# Fitting a minibinder to a UBN2_3 domain

A surface that mixes oily and charged side chains poses an awkward chemical problem. A binder gains from covering the nonpolar groups, but any charge it shields from water needs a new partner. Such a surface was the site here, on a UBN2_3 domain-containing protein from asterids. Nothing was tested at the bench: all structures and all shifts in binding were computed.

The target sequence: MASRAPCTFNIGNQTSTIETLTGTNFKRWKEDIGIQLGLMDLDIVLRKDEFPKPTEQSSIDEKAKYEKWKRVNCLCLMIIKRSISHNLIGALPEIEKAKKFFDDIAEKYQVI

The starting binder, 67 residues long: SSERIRKLLIQKKILQEFLDFLDNGPSREAAEQKIEELKREYSDHPEVMPEMSSFLKDVIEFRFANQ

Folding the sequences together gives this model.
């Protein structure tokens, strides 16, 4: 399929719930992203490790918890990535776990 | 601010409705149509829907690409 149209991520003042991460606003960005993720119930993947990957022996409940973790992790990553400027996103590695991605950003910008 | 919180709560509601719909196992085409339905349902929230529509399209791409 043809690629989708460019994301409208940079929609003006009506989307200013999260200030876009630049090299100088990490504290404000962290506060903004934390509020959004918390209100949307997506913040748990930043505080807890990946739910164990299931096997064929895993219960139905264990498989369901893992699938929920994967979905929340993906949504969290999408929100975080959409809040990062194009200049900065290109300098960040591709990471599938939101917690690792967030922690790496914090390590890079929190104490400079 | 209370306006920022109100906007986020509306966005949360829209996302929850969409994810509940996806849990029913729809086709990509049905999921895309659900976005259009949500745009009509929340047409009284013009401050929300362009961003949410864009976000939900990204959710579709993740859900239906290479799983």
């Amino acid at each position: 399929m043809a690629s989708r149209a460019p994301c409208t991520f940079n929609i003006g003042n009506q989307t200013s719930t999260i200030e876009t991460l630049t090299g100088t606003n990490f504290k404000r960005w962290k506060e903004d992203i934390g509020i959004q993720l918390g209100l949307m119930d997506l913040d748990i993947v930043l505080r807890k490790d990946e739910f164990p990957k299931p096997t064929e022996q895993s219960s139905i409940d264990e498989k369901a918890k893992y699938e929920k973790w994967k979905r929340v992790n993906c949504l969290c990553l999408m929100i975080i990535k959409r809040s990062i400027s194009h200049n900065l996103i290109g300098a960040l590695p591709e990471i599938e776990k939101a917690k690792k991605f967030f922690d790496d950003i914090a390590e890079k910008y929190q104490v400079i | 601010s209370s306006e920022r919180i109100r906007k986020l709560l509306i966005q949360k509601k829209i996302l929850q409705e969409f994810l509940d719909f996806l849990d029913n196992g729809p086709s990509r085409e049905a999921a895309e149509q659900k976005i259009e339905e949500l745009k009509r349902e929340y047409s009284d929230h013009p401050e929300v829907m362009p961003e949410m529509s864009s976000f939900l399209k990204d959710v579709i791409e993740f859900r239906f690409a290479n799983q």

At the outset, the binder's first helix lay against target T17, Q36, L39 and M40 and formed salt bridges with target D32, D41 and R71. Its third helix met target C74, L75, M78, I79 and R82. Each mutant was compared with its parent, the best design up to that point.

## 1. L8T, Q11I and E47D

The first mutant combined L8T, Q11I and E47D, and was predicted to be harmless but no improvement. In the first helix, binder L8 had rested on target T17, Q36 and L39. The smaller threonine gave up T17 and reached M40, which the new isoleucine also covered. Binder position 47, in a loop, had no lasting contact either way. Gains and losses may have cancelled, and the parent stayed.

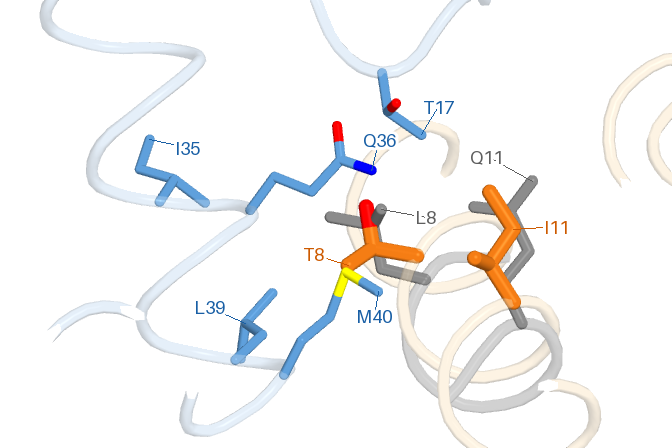
L8T and Q11I beside target T17, Q36, L39 and M40, with old side chains gray, new ones orange and target residues blue. These views use one predicted model apiece and draw its polar contacts as dashes; some don't hold up in repeat predictions, and the text doesn't count them.

## 2. K12F, P46D and K57L

With K12F, P46D and K57L, the modelled interaction got far weaker, and no reliable binding arrangement emerged. Binder K12 had hydrogen-bonded to the backbone of target L39, leaned on M40 and paired with D41. Phenylalanine can supply neither the hydrogen bond nor the charge. Since binder P46 and K57 had no stable hold on the target, losing K12 was the likeliest cause, though effects on the binder's fold could not be excluded.

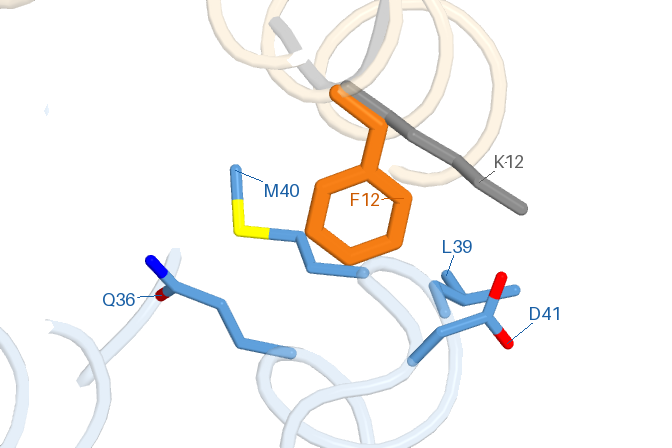
K12F, overlaid on the parent's pose, near target L39, M40 and D41.

## 3. F62E

The single change F62E was predicted to be helpful, and the mutant became the parent. In the third helix, glutamate lay against target C74 and M78 just as phenylalanine had, while binder R4 lost its packing on target T17. These contacts did not explain the gain. Perhaps the position suited a flexible chain whose carbons could touch the target while its charge stayed in water.

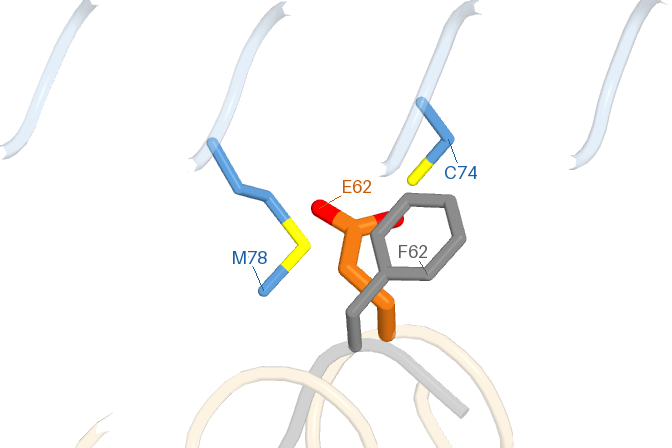
F62E next to target C74 and M78.

## 4. R4M, Q11M and K57Q

The modelled interaction got stronger with R4M, Q11M and K57Q. Binder M4 still covered target D32 and I35, although arginine's salt bridge and backbone hydrogen bond to D32 were gone. Binder Q11 had only grazed target M40, whereas M11 settled on T17. Binder position 57 remained uninvolved.

Nearby, binder L8 reached target I35, and binder E51 gained contact with target S16 and a hydrogen bond to the T17 backbone. A closer fit around that loop may have outweighed the lost ion pair. No change could be credited alone, and all three were carried forward.

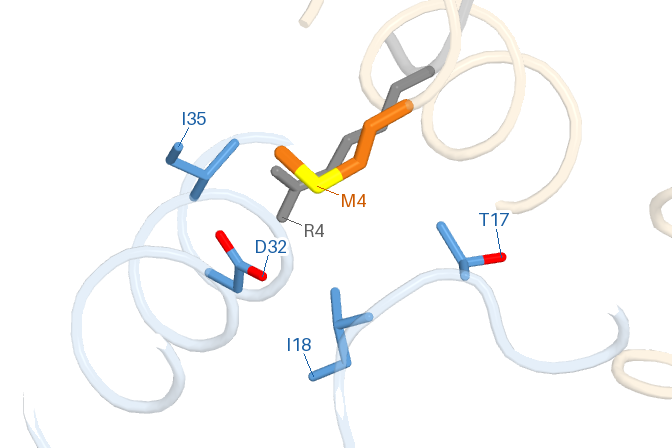
R4M among target T17, I18, D32 and I35.

## 5. M4V, K7Q and L8Y

Together, M4V, K7Q and L8Y were predicted to be harmful. The short valine lost methionine's hold on target D32 and I35, and binder position 7 remained marginal. Tyrosine kept target Q36 and L39 but traded T17 and I35 for target I11. The binder shifted, and its K12 lost the hydrogen bond to target L39. Less reach at one position and more bulk at another may have unseated the helix.

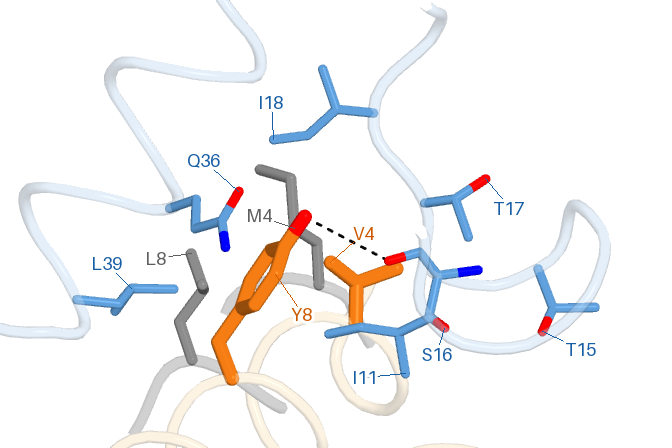
L8Y and M4V with target I11, T17, Q36 and L39.

## 6. L8I, M11L and K12E

The combination of L8I, M11L and K12E made the modelled interaction much weaker, leaving no trustworthy pose. The first two changes kept nonpolar side chains where the parent touched target T17 and its surroundings. The third put a negative charge where lysine had paired with target D41. Repulsion was a plausible explanation, though this mutant could not separate the three.

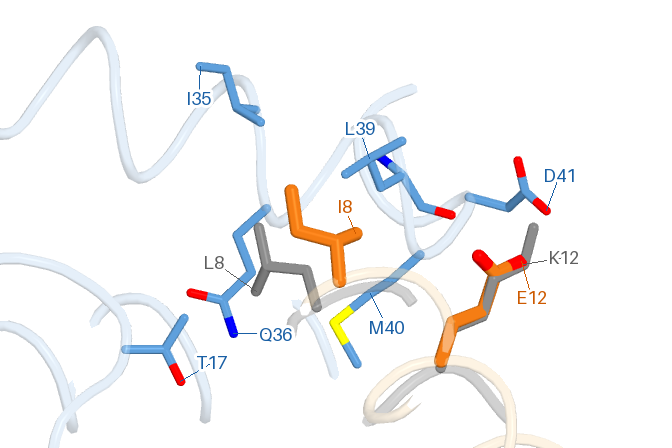
L8I and K12E, superimposed on the parent's pose, near target T17, L39, M40 and D41.

## 7. E47I, F55W and E62Y

Next came E47I, F55W and E62Y, predicted to be very harmful. Binder I47 pressed on target T15, and Y62 touched M78 as well as C74. Tryptophan kept the hold that F55 had on target I79 and R82 but exchanged M78 for M40. Meanwhile, binder M4 and L8 both lost target I35. The larger rings may have pried the first helix out of place, although the blame could not be assigned.

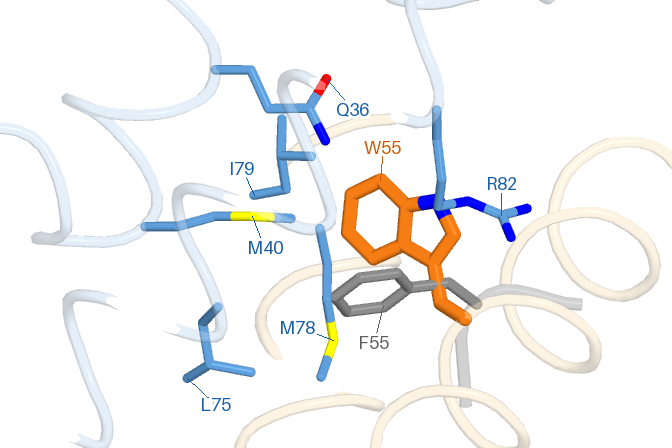
F55W among target M40, M78, I79 and R82.

## 8. L8E

On its own, L8E weakened the modelled interaction sharply, and the binder found no dependable placement. Leucine had nestled among target T17, I35, Q36 and L39. A carboxylate there would probably have shed water without finding a positive partner, a heavy cost in a largely nonpolar spot.

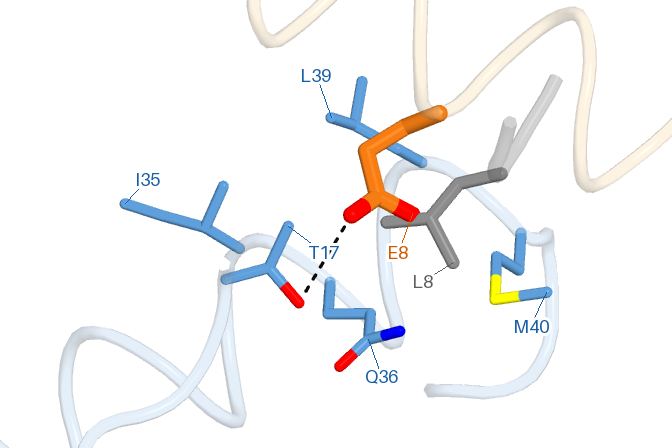
L8E facing target T17, I35, Q36 and L39.

## 9. D58G

D58G was predicted to do great harm. Aspartate in the third helix had formed a salt bridge with target R82, while glycine merely brushed M78. Binder M11 and E51 also lost contacts with target T17. The missing ion pair probably mattered, and glycine's flexibility may have loosened the helix too.

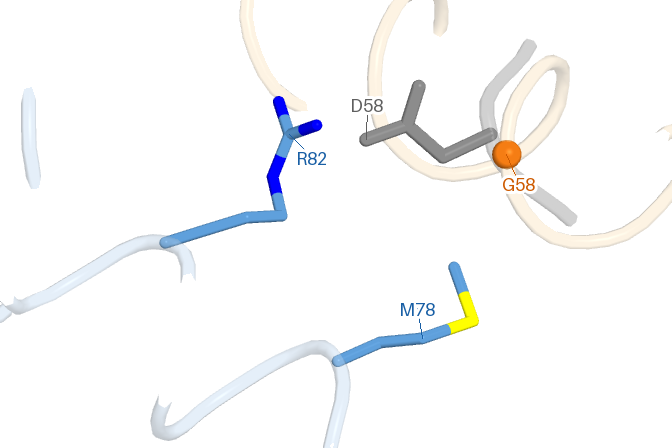
D58G near target M78 and R82.

## 10. L8F, D23Y and E51Q

A much weaker modelled interaction followed L8F, D23Y and E51Q, with no convincing pose. A bulky ring replaced the leucine beside target L39, binder D23 gave up the charge that had paired with target R71, and the glutamate that had hydrogen-bonded to target T17 became neutral. Any of these could have been responsible.

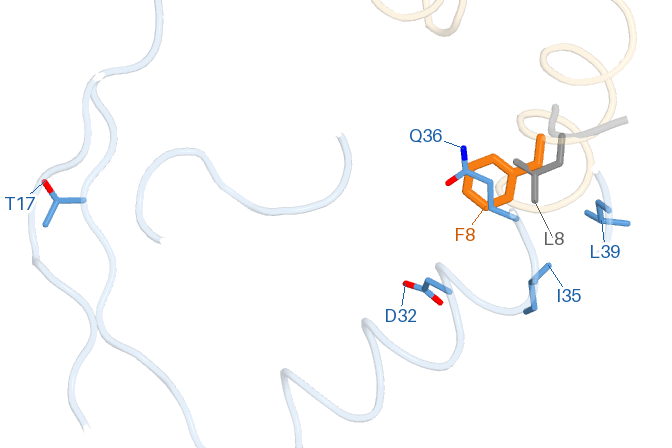
L8F beside target T17, I35, Q36 and L39.

## 11. S54Q

The change S54Q was predicted to be severely harmful, and no credible complex was found. Serine in the third helix had hydrogen-bonded to target R82. Glutamine can accept hydrogen bonds too, but its longer chain may have left no room to make this one.

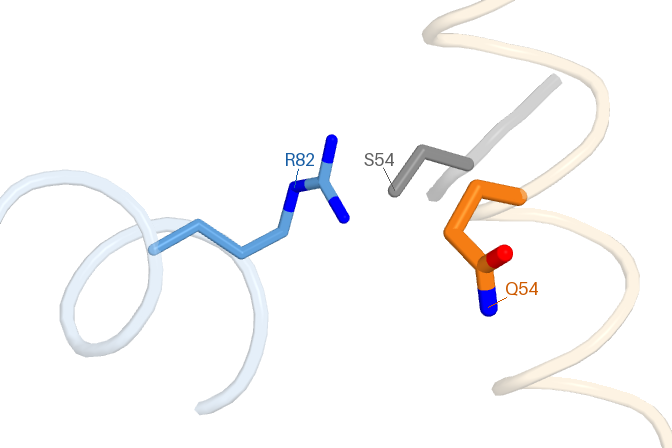
S54Q next to target R82.

## 12. E51N

With E51N, the modelled interaction became far weaker. Glutamate had touched target S16 and hydrogen-bonded to both the side chain and backbone of T17. Asparagine instead met target G12, N13 and Q14, bonding to the G12 backbone, while binder L8 and M11 lost target T17. The shorter, neutral side chain apparently could not hold this loop in its earlier arrangement.

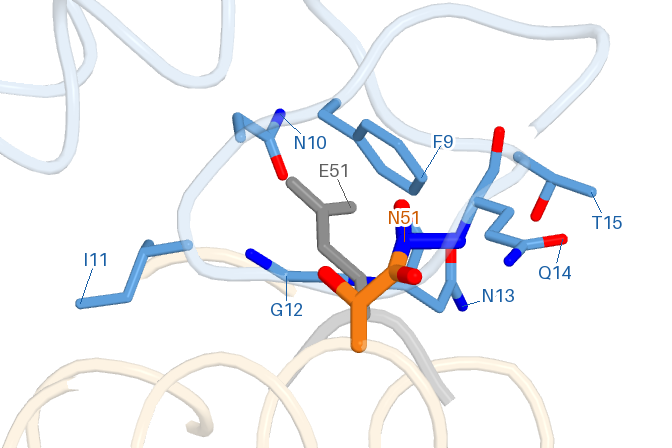
E51N along target G12, N13, Q14 and T15.

## 13. L19I

L19I, in the first helix, was predicted to be highly harmful. Leucine had only skimmed target L75. Isoleucine leaned on target R71, and binder L15 and F55 gained L75, but binder M11 lost target T17. The contacts did not readily account for so large a drop. Branching near the backbone may have disturbed how the binder's helices fitted together.

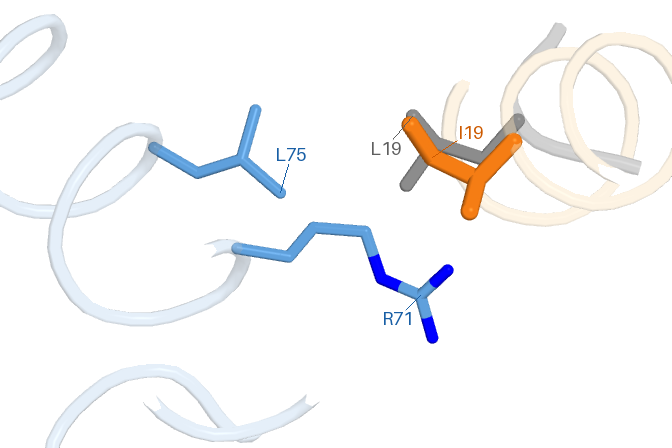
L19I near target R71 and L75.

## 14. S54G

The modelled interaction got much weaker with S54G. Glycine lost the hydrogen bond to target R82 and hardly reached it at all, and the grip of binder M11 and E51 on target T17 also suffered. Read alongside S54Q, this suggested that the position needed a hydrogen-bonding group on a short side chain.

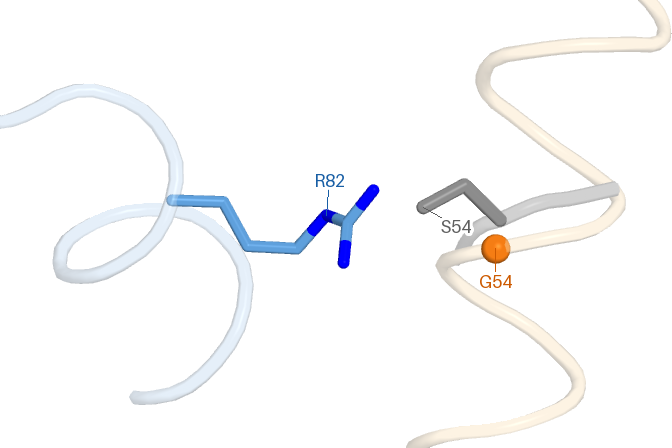
S54G beside target R82.

## 15. L19F

Substantial harm was predicted for L19F. The ring covered target R71 and L75 more fully than leucine had, but further up the helix, binder M4, I5 and L8 lost target I35, L39 and T17, respectively. As with isoleucine, a local gain came with distant losses, suggesting that leucine's shape helped seat the whole helix.

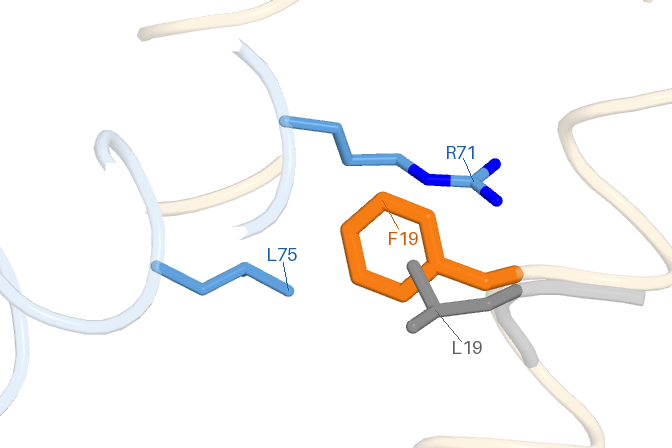
L19F against target R71 and L75.

## 16. L8I

Made alone, L8I strengthened the modelled interaction, and this mutant became the parent. Isoleucine kept target T17, Q36 and L39 and exchanged I35 for M40, while binder F55 regained target L75. Its branching may have fitted this spot better while preserving leucine's size and nonpolar character. The result also pointed to K12E or M11L as the trouble in the sixth mutant.

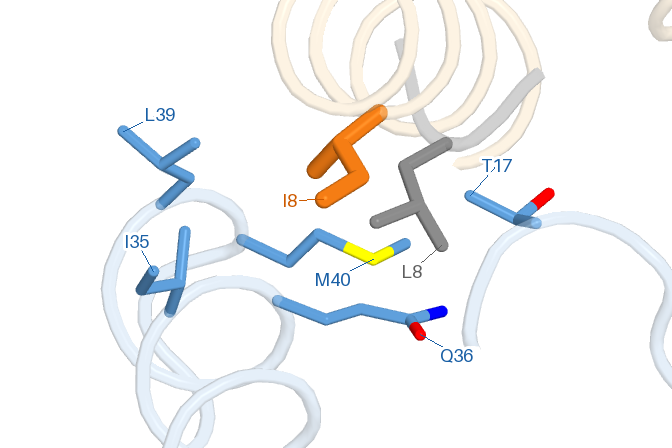
L8I among target T17, I35, Q36, L39 and M40.

## 17. F55L

F55L was predicted to be harmless, with no clear benefit. Leucine retained target M78, I79 and R82 but lost L75, and binder D58 gained contact with M78. An aromatic ring therefore seemed unnecessary, provided a sizeable nonpolar group remained. The parent kept its phenylalanine.

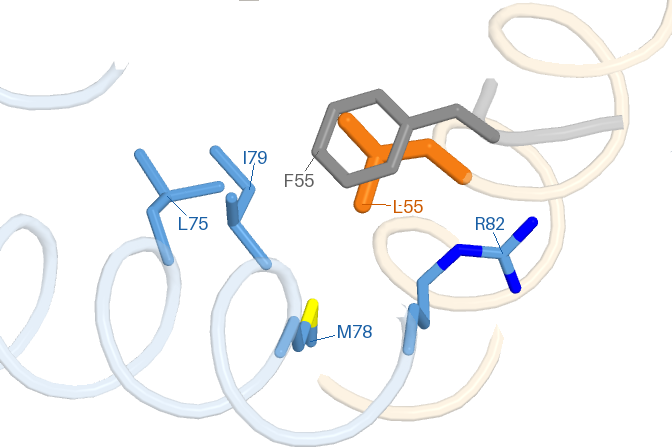
F55L facing target L75, M78, I79 and R82.

## 18. K7R

K7R left the modelled interaction essentially unchanged. Lysine had lightly touched target S16 and T17, and arginine lay more firmly against T17. The charge was the same, and the added contact seemed to count for little, so the change was not kept.

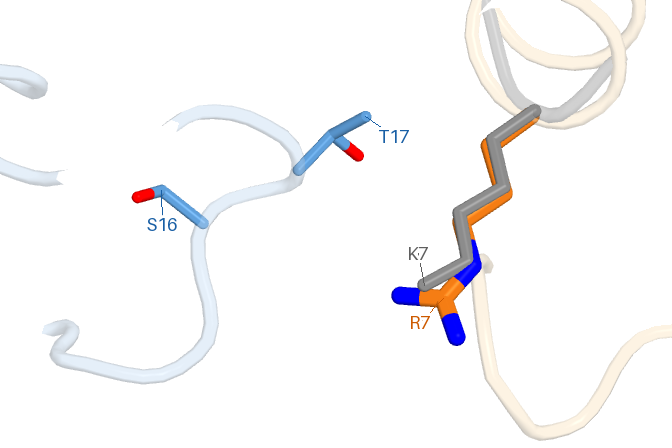
K7R near target S16 and T17.

## The final design

The best design was the sixteenth mutant, which carried R4M, L8I, Q11M, K57Q and F62E. Its modelled interaction was far stronger than that of the starting binder, and its interface was predicted with confidence.

Its sequence: SSEMIRKILIMKKILQEFLDFLDNGPSREAAEQKIEELKREYSDHPEVMPEMSSFLQDVIEERFANQ

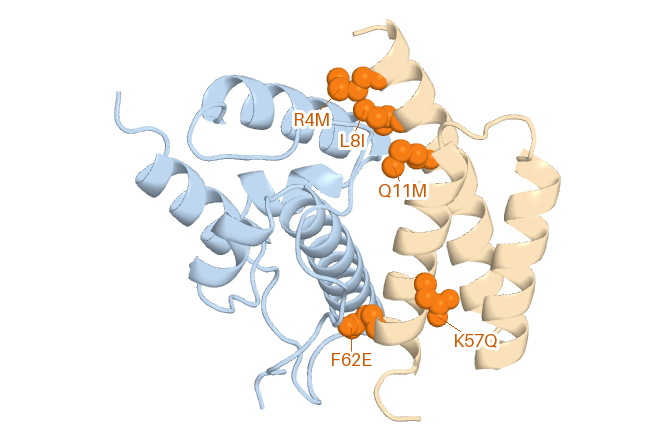
The whole final complex, with the target pale blue, the binder pale orange and side chains that differ from the start as orange spheres.

## What the target wanted

The predictions favored nonpolar side chains of moderate size over the target's oily patches. Binder position 8 did best as isoleucine against target T17, Q36, L39 and M40, supported by I5 and by methionines at 4 and 11, which were only introduced together. Binder position 55 accepted phenylalanine or leucine over target M78 and I79. Position 19 preferred leucine to either alternative, and 62 preferred glutamate to phenylalanine.

Around this packing, the predictions favored precisely placed polar groups: binder S54 and D58 for target R82, and binder E51 for the loop at target T15 to T17. Binder K12 with target D41 and binder D23 with target R71 also looked worth preserving, though neither was changed alone.

The changes to avoid were a negative charge at binder position 8, glycine at 54 or 58, a longer side chain at 54 and a shorter, neutral one at 51. Larger rings at 8 and 55 were suspect, having appeared only in combinations predicted to bind more weakly.